The surface this nanobody covers is part helix, part loop. A helical stretch offers hydrophobic side chains flanked by acidic ones, while a polar loop near the N-terminus exposes backbone groups for hydrogen bonding. It belongs to a DUF2750 domain-containing protein from Exiguobacterium, and the sequence used may be just one domain of that protein.

Target: MFGLSAETDNGWAYAPSIIETTDVLLFFSTPEGALACKAEEWEDYHLIELPLDLFVAGWLPNMADDGLLCGLDWSSDLKGMEYDPETVLETIEEAN

Starting nanobody (VHH): EVKLVESGGGLVQPGGSLRLSCAASGSILLLKYVGWYRQTPGKQRDLVADISSGDSTNYGDSVKGRFTISRDNTKNTVYLQMNSLKPEDTAVYYCYGSYWWGREYWGQGTQVTVSS

The two are predicted to dock like this:
Amino acid sequence: MFGLSAETDNGWAYAPSIIETTDVLLFFSTPEGALACKAEEWEDYHLIELPLDLFVAGWLPNMADDGLLCGLDWSSDLKGMEYDPETVLETIEEAN
Amino acid sequence: EVKLVESGGGLVQPGGSLRLSCAASGSILLLKYVGWYRQTPGKQRDLVADISSGDSTNYGDSVKGRFTISRDNTKNTVYLQMNSLKPEDTAVYYCYGSYWWGREYWGQGTQVTVSS
């Protein structure tokens, strides 16, 4: 999994949810998909690769505890679906 | 949630050394930053040192050249090697960690006392 992160802040690229009072963290299956979103406020962000085992076993459960949502493979105009971390976990487990 | 547990504090003479440890529950790679703050009574917590997931380090001005932060990912532990200790280093040292999305965690603190 890939995403964009600020160098100096707690700055994983996110968007405000349109459904809930929370944030949607953005994740991408390819580095090209993540880099396509690297514009404006994220222009200085860095591409980060998350090992899939760390994402599944660590990030998703802790994001669920913090009430955060996932955006997967959003388009470069920053549009896409919002998912609960548990739903993302189930989707990854079904694909394997 | 991550839990942070400090150890290695104690009483040491000026010019002495101590090594602090901070053990994290779960993978330390969940934390974008992990490190140490210290506090004397009645004052704000001050940064001592932190280390990023990419091994970039940052030090407070008063400890540069004397303290070294390091990380062991296989043990989920961060270390602070404190050399050339001075009485002004006397404080409670707190382990600190932050998820990539900003959620912060703090340890209970360990006392370091530098006195003759």
């Amino acid at each position: 999994m890939f995403g964009l992160s600020a160098e100096t802040d707690n700055g994983w690229a996110y968007a405000p949810s349109i459904i809930e009072t929370t944030d949607v963290l953005l994740f991408f299956s390819t580095p090209e998909g993540a880099l396509a979103c690297k514009a404006e406020e994220w222009e200085d962000y860095h591409l980060i690769e998350l090992p899939l085992d760390l994402f599944v076993a660590g990030w998703l459960p802790n994001m669920a505890d913090d009430g955060l949502l996932c955006g997967l493979d959003w388009s470069s105009d920053l549009k896409g679906m919002e998912y609960d971390p548990e739903t993302v976990l189930e989707t990854i487990e079904e694909a394997n | 949630e991550v839990k942070l547990v400090e150890s290695g504090g104690g009483l040491v003479q000026p010019g002495g050394s101590l090594r602090l440890s901070c053990a994290a529950s779960g993978s330390i790679l969940l934390l974008k930053y992990v490190g140490w703050y210290r506090q004397t009574p009645g004052k704000q917590r001050d940064l001592v040192a932190d280390i990023s997931s990419g091994d970039s380090t940052n030090y407070g001005d008063s400890v540069k050249g004397r303290f070294t932060i390091s990380r062991d990912n296989t043990k989920n532990t961060v270390y602070l090697q404190m050399n050339s200790l001075k009485p002004e280093d006397t404080a409670v040292y707190y382990c600190y960690g932050s998820y990539w999305w900003g959620r912060e965690y703090w340890g209970q603190g360990t006392q370091v006392t530098v006195s003759s």

Residues are numbered sequentially along each chain, with no antibody numbering scheme. Every structure and binding effect here comes from computation, and none has been measured.

At the start, the binder's CDR1 rests L29 and L30 on the target's helical stretch, while K32 and Y33 hydrogen-bond to the N-terminal segment. CDR3 puts W100 and W101 against hydrophobic target residues and pairs R103 with the target's D66. Each candidate is built on the current lead, initially this design, and compared with it. Substitutions are always in the binder.

The S98N/W101S variant looks, in prediction, like a far worse binder than the current lead. The binder's S98 hydrogen-bonds to the target's N10, and W101 packs against the target's L25, W59, N62, M63 and L68 while hydrogen-bonding to D66. The candidate cannot be placed reliably on the target. Serine is much too small to fill in for tryptophan, though this pair cannot tell us which substitution does the damage.

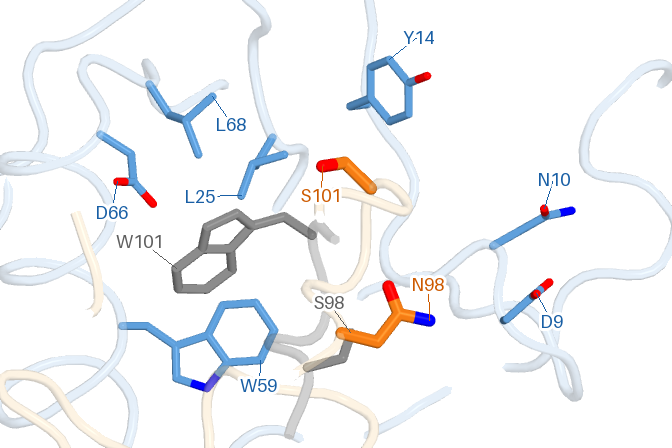
S98N/W101S near the target's N10, L25, W59 and D66, with old side chains in gray, new ones in orange and target residues in blue. In every panel, a dashed line is a polar contact in that particular model; the description keeps to bonds found in a majority of the models.

The binder bearing Y99T is predicted to outperform the current lead. Tyrosine at this CDR3 position packs against the target's N62 and hydrogen-bonds to it, whereas threonine only brushes the target's N10. The contacts do not explain the gain, although they suggest that the tyrosine's hydrogen bond is dispensable. Y99T is carried forward.

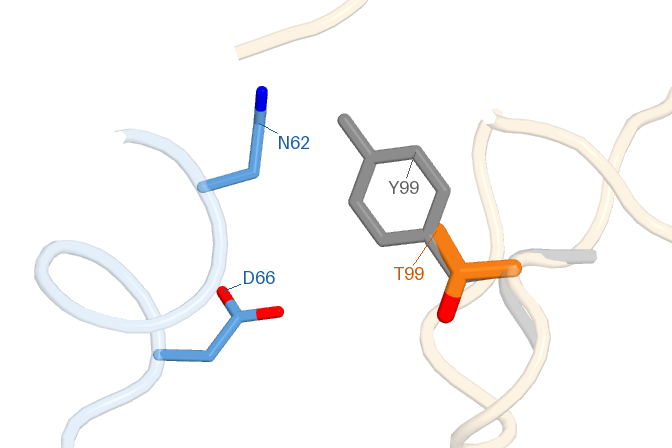
Y99T with the target's N62 and D66.

On its own, W101S is expected to weaken the complex greatly. Again no dependable pose emerges, and this time a single substitution is responsible. The likely reason is that tryptophan's broad ring covers the hydrophobic patch around the target's L25, W59, M63 and L68, while its ring NH can donate a hydrogen bond to D66. Serine has too little reach for that job.

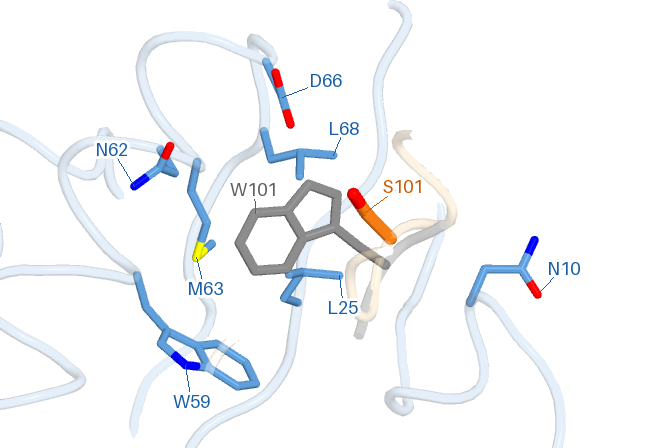
W101S laid onto the earlier design's pose, with the target's L25, W59, M63, D66 and L68.

Consider L30E/K32L, which is predicted to worsen binding sharply. In the current lead, L30 lies against the target's G58, W59 and N62. Glutamate keeps G58 and hydrogen-bonds to N62, but leaves W59. The binder's K32 hydrogen-bonds to the target's S5 and the backbone of A6, whereas leucine merely grazes T8. Both changes could plausibly hurt: one puts a charge on a hydrophobic spot, and the other takes a donor away from a polar one.

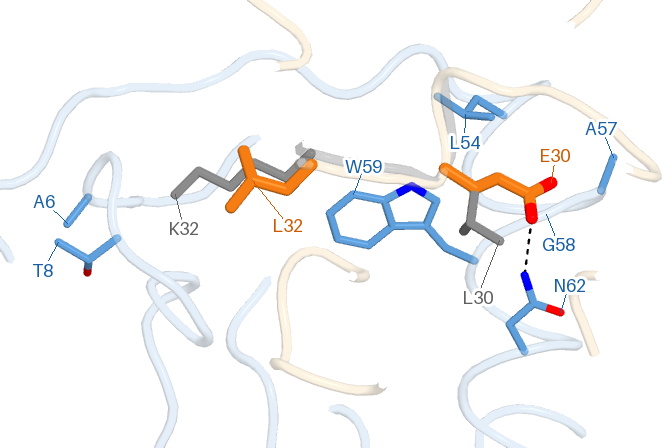
L30E/K32L with the target's A6, T8, G58, W59 and N62.

For Y96M, the expected effect on affinity is about nil. Neither tyrosine nor methionine at the base of CDR3 makes lasting contact with the target, so there is presumably little to gain or lose. The current lead keeps Y96.

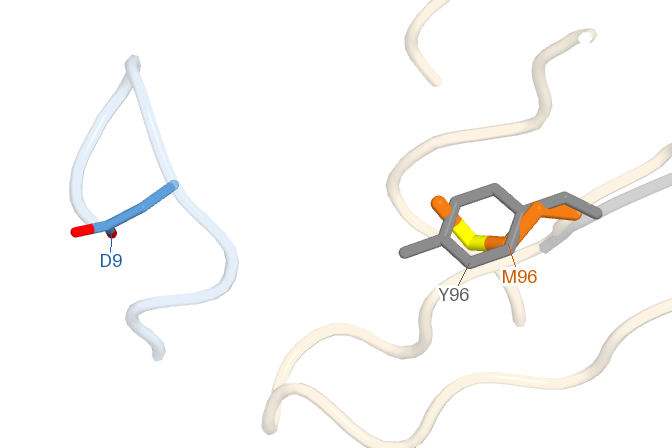
Y96M with the target's D9.

The Y105H variant looks like neither a better nor a worse binder in the models. Tyrosine at the far end of CDR3 only skims the target's N62, and histidine has no consistent contact. So marginal a touch apparently matters little, and Y105 stays.

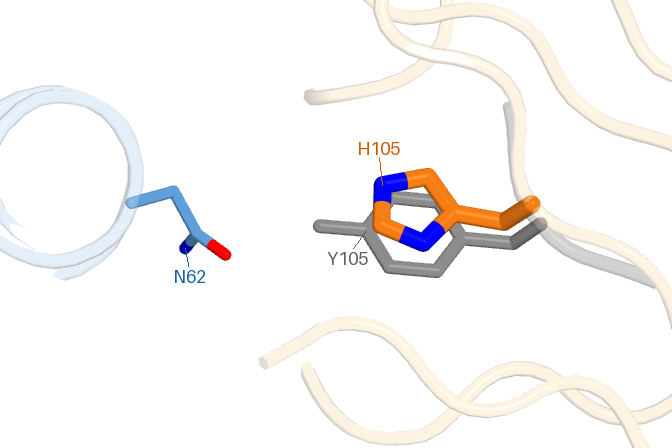
Y105H with the target's N62.

The binder bearing K32R/W101Y is predicted to fall far short of the current lead. Both substitutions are conservative on paper, yet the candidate finds no convincing position on the target. Arginine's wide, flat tip may not fit where lysine bonds to the target's S5 and A6, and tyrosine offers less ring than tryptophan to the patch around L25. Their separate effects are unknown.

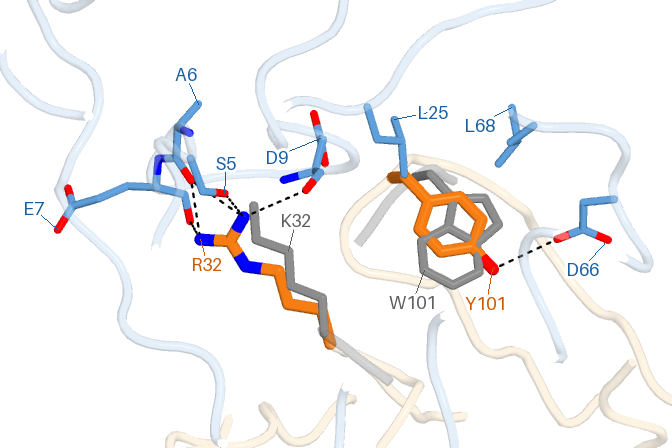
K32R/W101Y with the target's S5, A6, L25, D66 and L68.

S27R/W100F is expected to strengthen the complex. Serine in CDR1 scarcely reaches the target's L54, but arginine packs against it and forms a salt bridge with D53. In CDR3, phenylalanine keeps tryptophan's packing on the target's S5, W12 and W59, loses I48, and shifts a backbone-to-backbone hydrogen bond from W12 to G11. The binder's Y33 also gains a hydrogen bond to the backbone of the target's T8.

The new charge pair is an appealing explanation on this acidic surface, but neither substitution is tested alone. Both join the current lead.

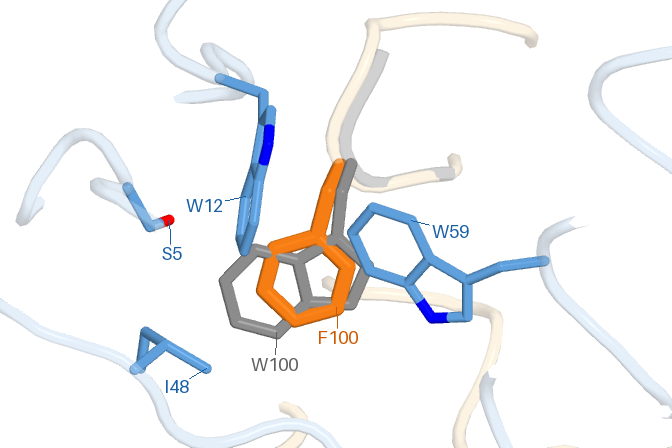
W100F with the target's S5, W12, I48 and W59.

Now take R27Q/L29M, which tends to worsen predicted binding. Glutamine still packs on the target's L54 but has no charge to pair with D53, and methionine makes only glancing contact with L54 where leucine sat against it. Elsewhere, the binder's F100 gains a backbone hydrogen bond with the target's W12, and Y33 loses its bond to T8. The lost salt bridge and the looser packing may both contribute.

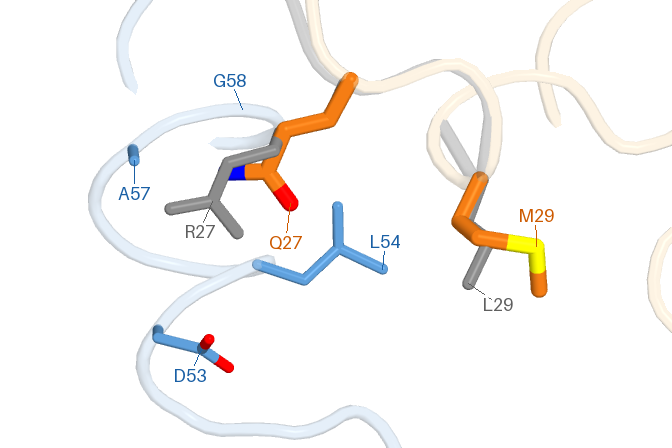
R27Q/L29M with the target's D53, L54, A57 and G58.

The computed effect of L30V/T99L on affinity is strongly beneficial. Valine keeps leucine's packing on the target's G58 and W59 but gives up N62. At binder position 99, leucine preserves the backbone hydrogen bond that threonine now makes to the target's N10 and adds packing on N62.

In effect, N62 passes from CDR1 to CDR3. The two loops may fit together better this way, though the contact changes are modest for so large a gain and the credit cannot be divided. Both substitutions are kept.

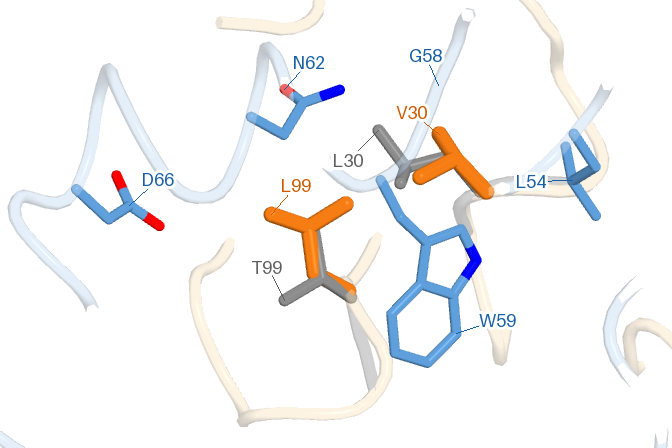
L30V/T99L with the target's G58, W59 and N62.

The L29F/G102Y variant is modelled as a much poorer binder than the current lead. The binder's L29 packs on the target's L54, and G102 just grazes N10. With aromatic rings at both positions, the pose becomes uncertain. Crowding is one possibility, and another is that CDR3 needs glycine's backbone freedom to turn just after W101.

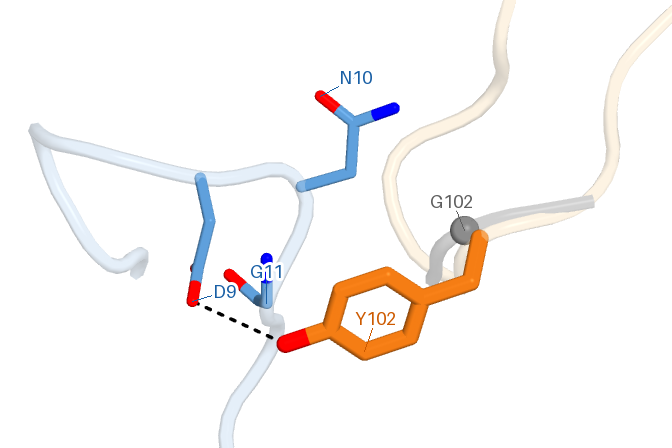
G102Y with the target's D9, N10 and G11.

The binder bearing R27S/V30Y underperforms the current lead by a wide predicted margin. Going back to serine removes the salt bridge to the target's D53 and most of the contact with L54. Tyrosine packs on the target's L54, A57 and G58, but loses the W59 contact that valine makes. Its ring may be too large for that spot, although the reversion at position 27 could account for some of the drop.

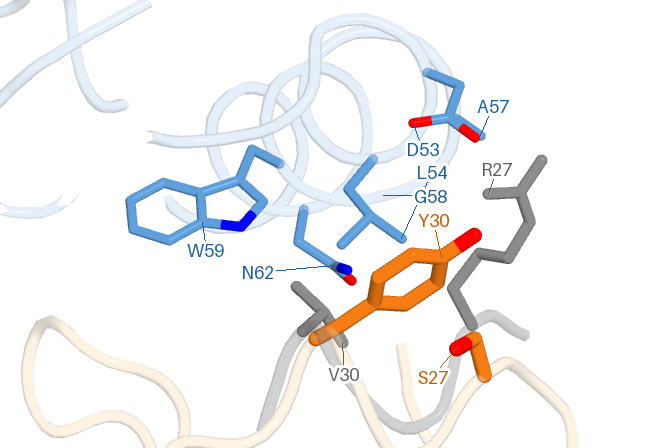
R27S/V30Y with the target's D53, L54, A57, G58 and W59.

Y33W/F100G is expected to leave the complex much weaker. In the current lead, Y33 packs on the target's D9 and N10, while F100 rests on W12 and W59 and bonds to G11 through its backbone. The candidate has no trustworthy pose. Glycine removes the side chain that covers those tryptophans and probably loosens the loop, and the bigger ring at position 33 may add crowding.

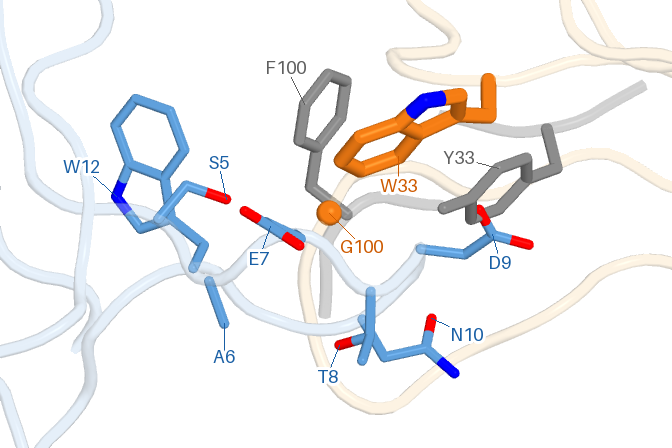
Y33W/F100G with the target's T8, D9, N10 and W12.

Consider S98L/W101R, which severely worsens binding in the prediction. Its placement on the target is also unresolved. Leucine lacks the hydroxyl with which serine can bond to the target's N10. Arginine might seem a good partner for the target's D66, but it also brings a charge to the hydrophobic patch that W101 covers. Either could be at fault.

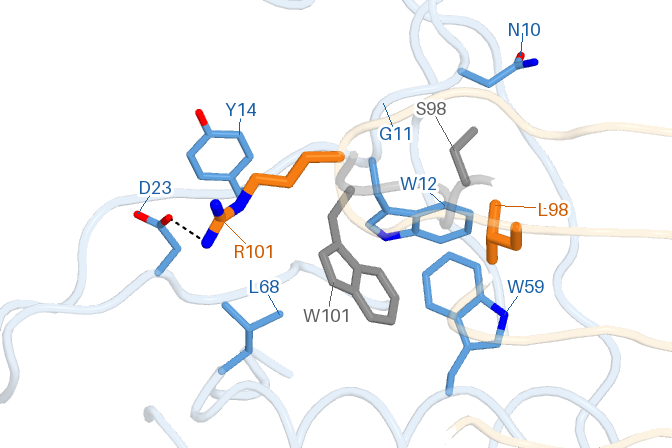
S98L/W101R with the target's N10, W12, W59 and L68.

For R27K/W101Y, the predicted effect on affinity is detrimental. Lysine packs on the target's L54 but makes no salt bridge to D53, so positive charge alone does not secure that pairing. Tyrosine does settle into place here, packing on the target's L25, M63, D66 and L68 and hydrogen-bonding to D66 and the backbone of N62. However, it loses W59, and the binder's K32 loses its bond to the target's S5. Each replacement seems to be only a partial stand-in.

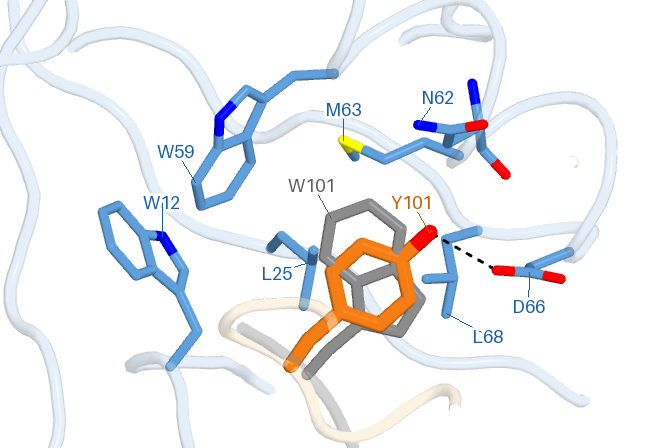
W101Y with the target's L25, W59, N62, M63, D66 and L68.

The R27W/F100M variant looks like a far weaker binder in the calculations. Tryptophan spreads over the target's D53, L54 and A57 but cannot form a salt bridge. Methionine retains phenylalanine's packing on the target's W12 and W59 and the backbone bond to G11, while the binder's K32 again loses S5. The lost polar contacts may matter, as may trading a rigid ring for a flexible chain, but the contacts only partly explain a drop this large.

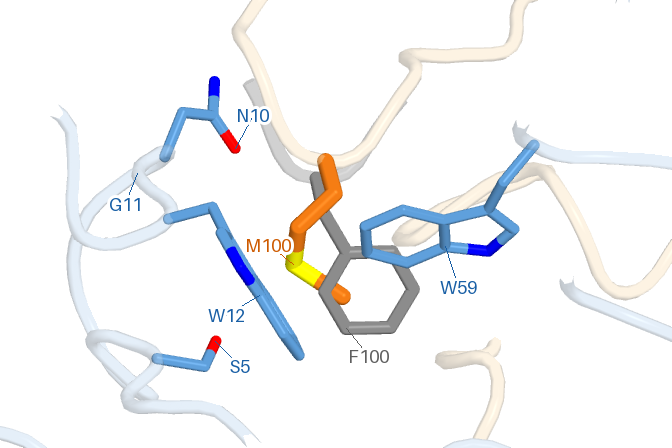
F100M with the target's G11, W12 and W59.

The best design overall is the one reached with L30V/T99L. Relative to the start it carries S27R/L30V/Y99L/W100F, and it is predicted to bind far better, with a confidently modelled interface.

Final nanobody: EVKLVESGGGLVQPGGSLRLSCAASGRILVLKYVGWYRQTPGKQRDLVADISSGDSTNYGDSVKGRFTISRDNTKNTVYLQMNSLKPEDTAVYYCYGSLFWGREYWGQGTQVTVSS

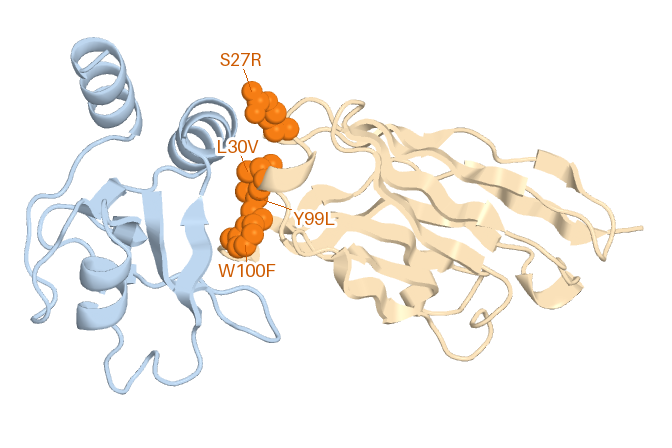
The final complex, with the target in pale blue, the binder in pale orange and the side chains that differ from the start as orange spheres.

So what does this target want? The predictions most clearly favor tryptophan at binder position 101, covering the target's L25, W59, M63 and L68 and hydrogen-bonding to D66. Beside it, they favor an aromatic ring at 100 against the target's W12 and W59, with phenylalanine in the best design, and leucine at 99 against N62.

Along the target's helical stretch, the favored binder has arginine at 27 for D53, leucine at 29 for L54 and a compact hydrophobic residue at 30 for G58 and W59. Toward the target's N-terminus, it keeps K32 for S5 and the loop backbone, Y33 against D9 and N10, and S98 for a hydrogen bond to N10. The binder's R103 pairs with the target's D66 but is never varied, and positions 96 and 105 each tolerate the substitution tried.

The predictions argue against shrinking or charging position 101, stripping the ring from 100, putting charge or a large ring at 30, adding bulk at 29 and 102, and giving up R27 or K32. Only W101S is isolated among these, so the other warnings rest on paired substitutions and are less certain.